Q: How does a nanobody grip a site that mixes charged and greasy helix side chains with a strand of aromatic rings? Burying the greasy parts pays, but burying a charge without a partner costs. The target is a PTS EIIB type-3 domain-containing protein.

Target sequence: MKKFLVICKNTGQATAFKRVVLEHSEDNNLPIKWFFADDKNYLNTISEEGVDLVLISPEVILIEKQIKEALDKKGIEYFSMKPIDFGLRRMEKLMPMLEPYINKQD

Starting nanobody: QVQLVETGGGLVQPGGSLKLSCAASGSIDDLFRMGWYRQAPGKQRELVATMRDNGSIISEDSVKGRFTISRDNAKNTVYLQMNSLKPEDTAVYYCNALTLEGQGDEYWGQGTQVTVSS

In silico complex, binder last:
């Protein structure tokens, strides 16, 4: 079971994104536990859960550099989601980005 | 915070029926999924049935045809109608909910005992 964290806000787009990734993961039996946190809480979530991958949403673009620096210090892998993939919830574009981390050996 | 309250458990003879209820309260605006898990003594907690807010149902094969999950959205309540009960259905039944608010938190009730015995 891999633990993936999405850094996002409490917007309507974020809620729609949460729904789509949860539905897709359940419908396809993906071995992913999803976590969601905002820019104020993501470090607490990482500390508590032991996250394998962080997806940085465009909603936190203004502090993205700070987020990447913090994740680098912790040795946590991440990527930034393209605005169109987050906004249109394009799972067919997101899945190729996720698959290397789903299949990654610890 | 979401609070889940289960009711309807009890002692029943094999072949009997029970209906469980779970009412959700608190921060319930974006409940994505509600459902039932069970745990028999000495066993791991296992899925029984869940229903998404869109009506999609996932249920364990061993209960299909005997157990029916339903939902009253006005009361934020999920039900489990259990028919043709067997001794192997004996367990603590837990209500579970997943919300899309905040961090997508998962909540559990305290459980209700179901005992199927002669």

A: It takes a match in both shape and charge. Every structure and binding effect discussed here is computed, and none is measured. Residues are numbered sequentially along each chain, without an antibody numbering scheme.

Q: The binder's Q103, in CDR3, rests against target F36. If Q103N were made, would you call the result a stronger or weaker binder?

A: Neither; it is predicted to be comparable, so the starting design remains the parent, the best so far on which each mutant is built. The shorter amide still reaches F36, which may be why little changes.

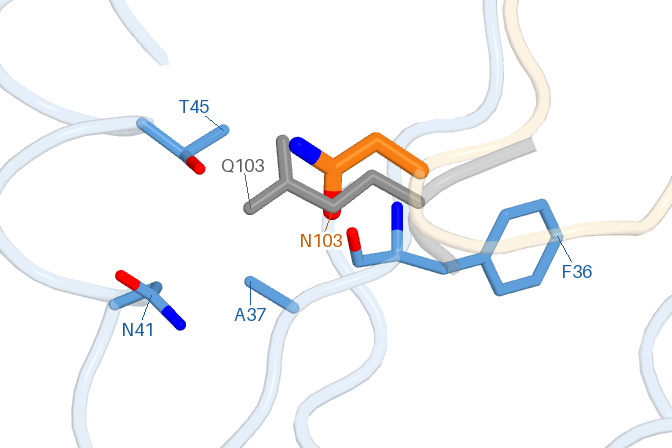
Q103N near target F36, A37, N41 and T45, with the old side chain gray, the new one orange and target residues blue. Here and below, any dashes link polar atoms that lie close in one sampled model; the text counts only contacts that most of the models share.

Q: In CDR2, binder R52 touches target E23 and forms salt bridges with E26 and D27. In CDR3, L100 lies against target T15, K18 and R19, with a backbone hydrogen bond to K18. Is it true that R52Y with L100Y would leave binding unaffected?

A: No, predicted binding drops, and no reliable bound arrangement emerges. Lost charge pairing or added bulk could be responsible, but this mutant cannot separate them.

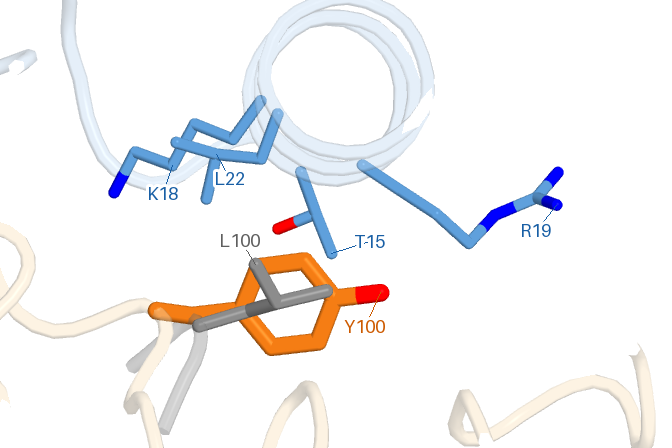
L100Y with target T15, K18, R19 and L22.

Q: Is L100G, which removes the side chain lying on that target helix, an upgrade?

A: No, a predicted downgrade. The binder cannot be placed with confidence. Glycine probably gives up the leucine's packing and loosens the loop as well.

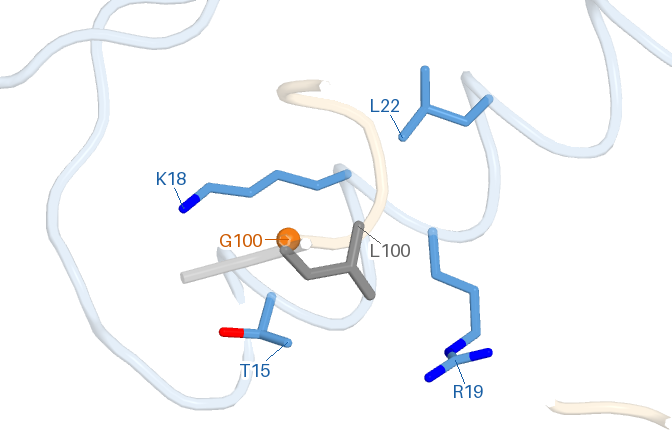
L100G laid onto the parent's pose, with target T15, K18, R19 and L22.

Q: Does replacing the same leucine through L100Y alone weaken the interaction?

A: Yes, it weakens the modelled interaction, again leaving the pose uncertain. Since both glycine and tyrosine lose, the spot seems to suit a medium-sized aliphatic group against the hydrocarbon stems of target K18 and R19.

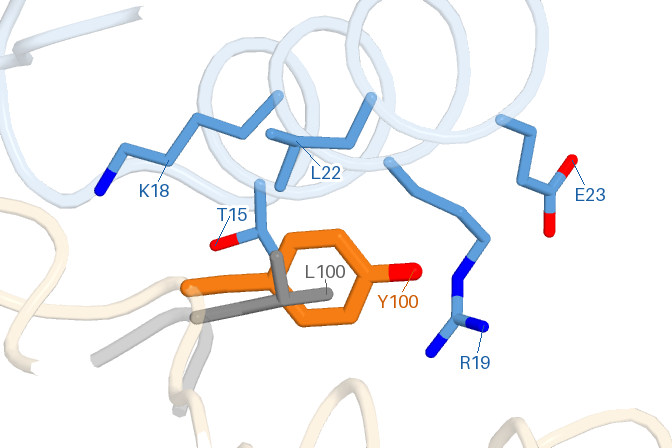
L100Y laid onto the parent's pose, with target T15, K18, R19, L22 and E23.

Q: Binder R33, in CDR1, forms a salt bridge with target E26. Tell me plainly whether R33L helps or harms binding.

A: It harms predicted binding, and there is no dependable pose to inspect. Leucine cannot pair with a carboxylate, so the missing salt bridge is the likely cause.

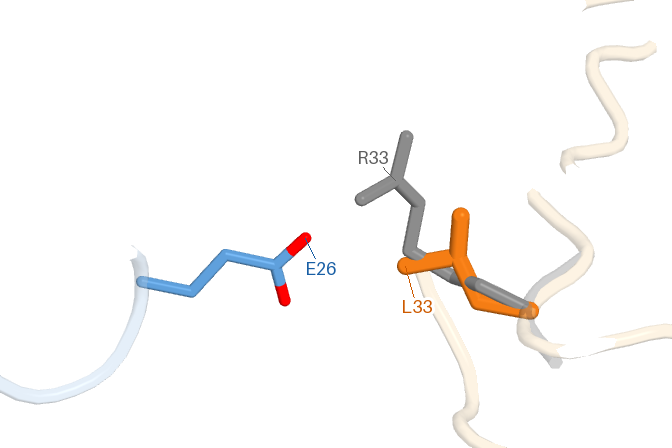
R33L laid onto the parent's pose, with target E26.

Q: Back to binder Q103, on target F36. Would Q103H make a stronger or weaker binder?

A: Neither; computed binding is about the same, and the parent stays. The histidine sits against target K9, N10 and D38 instead, apparently trading one contact patch for another of similar worth.

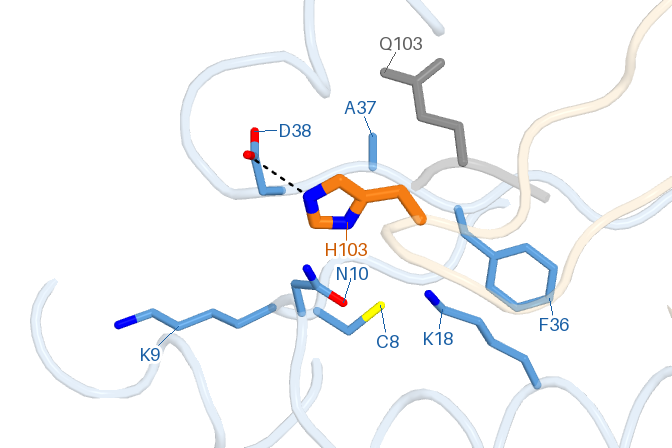
Q103H with target residues including K9, N10, F36 and D38.

Q: Binder L98, in CDR3, touches target L22, while L100 covers T15, K18 and R19. Is it true that L98I with L100F would leave binding unaffected?

A: No, binding is expected to drop, with no clear docking position. Isoleucine branches nearer the backbone and phenylalanine is bulkier, so either might spoil the fit against the helix.

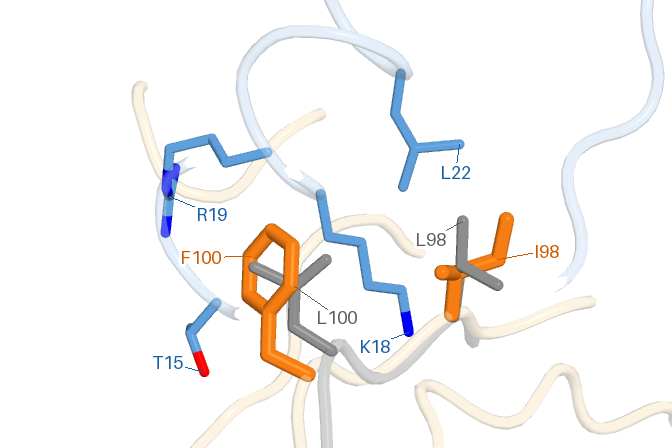
L98I and L100F with target T15, K18, R19 and L22.

Q: Binder F32, in CDR1, lies across target R19, L22 and E23, and Q103 still meets F36. Is F32Y with Q103N an upgrade?

A: Yes, a predicted upgrade, and this mutant becomes the parent. Y32 keeps the ring's contacts, reaches target E26, and hydrogen bonds to both E26 and the backbone of E23. N103 stays on F36. Because Q103N alone is neutral, the gain probably comes from the tyrosine's hydroxyl.

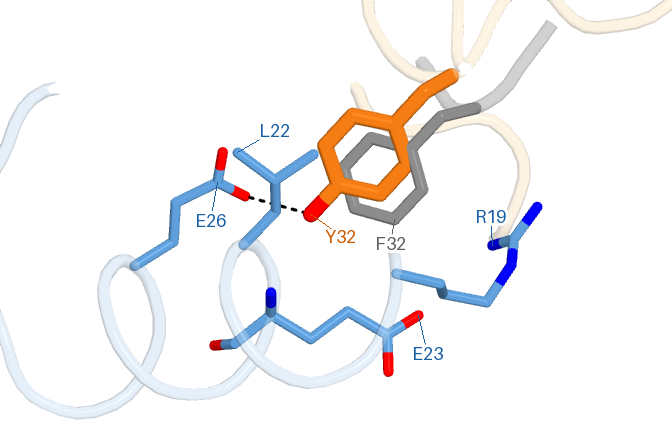
F32Y with target R19, L22, E23 and E26.

Q: Binder G104, in CDR3, only grazes target F36. Does G104L weaken the interaction?

A: No, the modelled interaction tightens, and G104L is carried forward. The leucine nestles against target K18, L22, W34 and F36, while binder N103 gains contact with F35 and a hydrogen bond to the backbone of F36. Binder L98 loses its packing on L22, and binder E106 its salt bridge with target K33. Covering the hydrophobic patch between helix and strand seems to outweigh those losses.

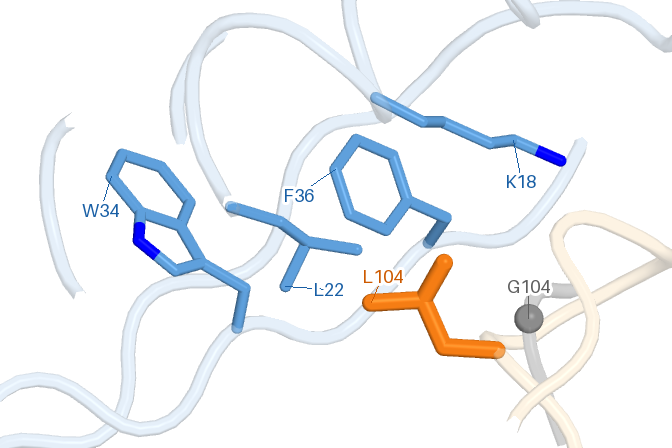
G104L with target K18, L22, W34 and F36.

Q: Binder G102, also in CDR3, makes a backbone hydrogen bond to target K18. Tell me plainly whether G102D helps or harms.

A: It harms, by prediction. The aspartate merely brushes target N10, K18 and F36, the hydrogen bond disappears, and binder L100 no longer presses on K18. No salt bridge with that lysine makes up for this. The aspartate may disturb a loop shape that glycine allows.

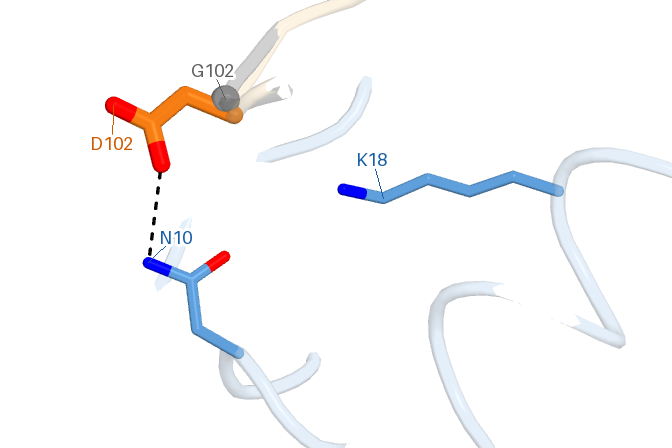
G102D with target N10 and K18.

Q: Binder D53, in CDR2, has a salt bridge with target R19. If D53E were made, would you call the result stronger or weaker?

A: Stronger in the prediction, so it is the new parent. Yet the longer glutamate loses the salt bridge and finds no lasting contact with the target. The contacts do not explain this gain.

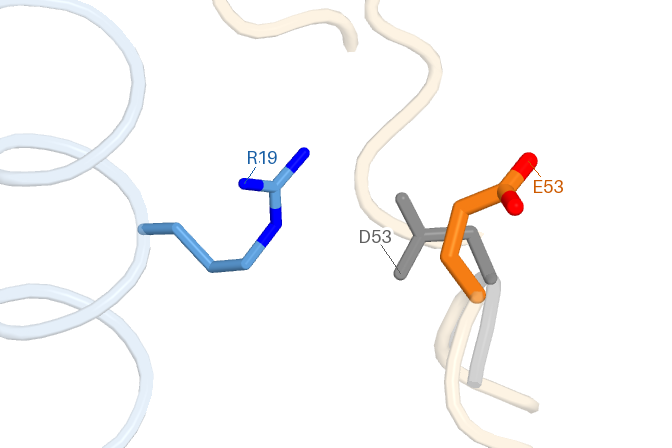
D53E with target R19.

Q: Binder L98 now only skims target L22, and G102 has its backbone bond to K18. Is it true that L98F with G102F would leave binding unaffected?

A: No, computed binding drops sharply. F98 makes no stable target contact. F102 keeps the bond and spreads over target C8, K9, N10, A37 and D38, and binder E101 gains a backbone bond to K18. However, binder L100 loses its own bond to K18, Y32 its packing on target R19, and N103 its packing on target F35. The added bulk may shift the loops, though this mutant cannot show which ring is responsible.

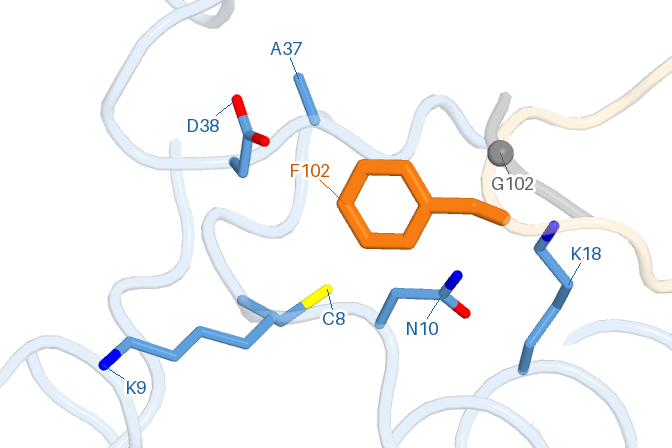
G102F with target C8, K9, N10, K18, A37 and D38.

Q: The parent's L100 still sits on target T15, K18 and R19, bonded through its backbone to K18. Is L100F alone an upgrade?

A: No, a large predicted downgrade. The ring touches target K18, R19 and L22 but gives up T15 and the hydrogen bond, and binder N103 loses its hold on F35 and F36. An oversized side chain here seems to pull CDR3 off the strand.

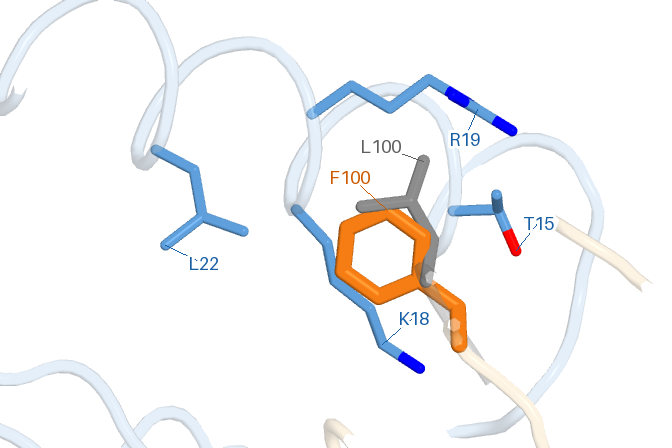
L100F with target T15, K18, R19 and L22.

Q: Given how lightly binder L98 touches target L22, does L98F alone weaken the interaction?

A: Yes, it greatly weakens the predicted interaction, so it could account for the earlier loss alongside G102F. F98 has no persistent target contact, and the contacts offer little explanation. Perhaps leucine supports the shape of CDR3 in a way the ring cannot.

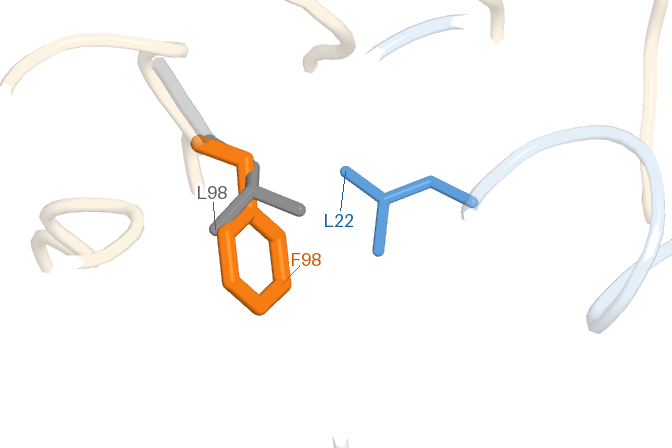
L98F with target L22.

Q: Binder E53 has no regular target partner, and E101, in CDR3, just brushes target K18. Tell me plainly whether E53R with E101G helps or harms.

A: It harms predicted binding severely, leaving no trustworthy pose. The arginine might repel target R19, or the glycine might make CDR3 too flexible; neither mutation is isolated.

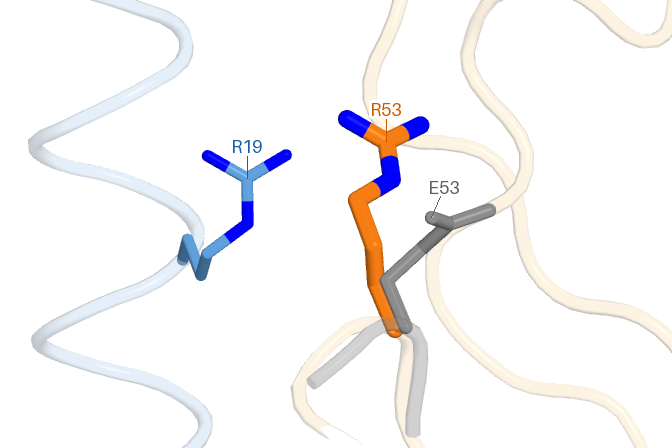
E53R laid onto the parent's pose, with target R19.

Q: Binder N54, in CDR2, hardly reaches target E23, and E101 has that faint contact with K18. Would N54S with E101R make a stronger or weaker binder?

A: Stronger, as modelled, and both mutations join the parent. S54 holds no consistent target contact, R101 only grazes K18, and binder L104 loses its packing on K18. These contacts do not account for the improvement, and neither mutation can take the credit alone.

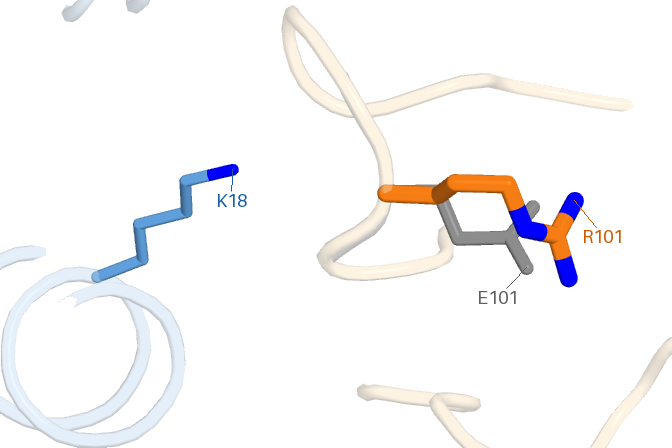
E101R with target K18.

Q: Neither binder I57, in CDR2, nor T99, in CDR3, stays in touch with the target. Is it true that I57T with T99G would leave binding unaffected?

A: No, predicted binding drops, so the parent stays. Neither new residue engages the target. Binder E53 gains a salt bridge with target R19 and G102 a backbone bond to target N10, but binder I58 comes off target E26. The effect is probably indirect, through loop shape, and could stem from either mutation.

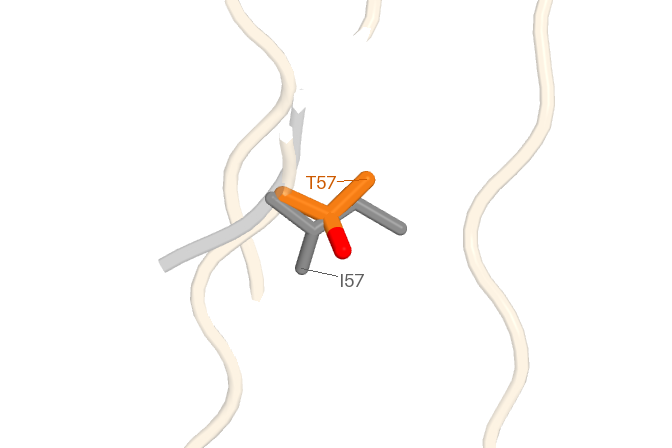
I57T, with no target residue close enough to be drawn.

Q: Which design comes out best overall?

A: The one carrying F32Y, D53E, N54S, E101R, Q103N and G104L. It is predicted to bind far better than the start, with a confidently modelled interface.

Final nanobody: QVQLVETGGGLVQPGGSLKLSCAASGSIDDLYRMGWYRQAPGKQRELVATMRESGSIISEDSVKGRFTISRDNAKNTVYLQMNSLKPEDTAVYYCNALTLRGNLDEYWGQGTQVTVSS

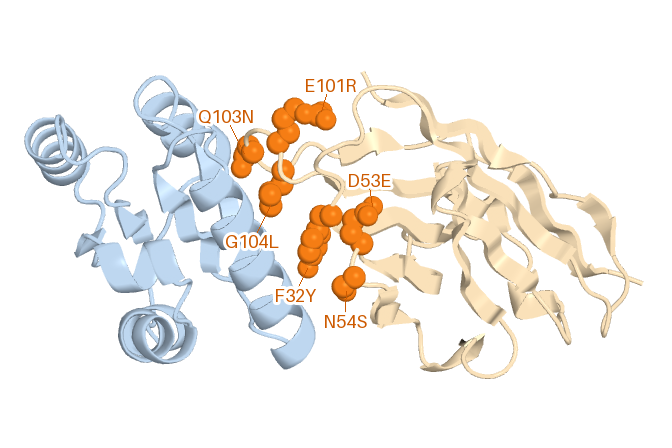
The whole final complex, with the target pale blue, the binder pale orange and side chains that differ from the start as orange spheres.

Q: So what does this target want from a binder?

A: At the acidic stretch of its helix, E23, E26 and D27, the predictions favor positive charges and hydrogen bond donors. Binder R33 and R52 supply salt bridges, Y32 combines a packing ring with a bonding hydroxyl, and I58 rests on E26.

In CDR3 they favor leucine at 100, against target T15, K18 and R19, and at 104, against target L22 and F36. Between them, binder G102 keeps a backbone bond to K18, and the small polar N103 meets the strand at F35 and F36. Binder E53 and the pair S54 and R101 are favored too, for reasons the contacts leave open.

The predictions argue against glycine or aromatic rings at binder position 100, phenylalanine at 98, aspartate at 102 and trading R33 for leucine. They also warn against treating residues with little target contact as free to change, since these may hold the loops in shape.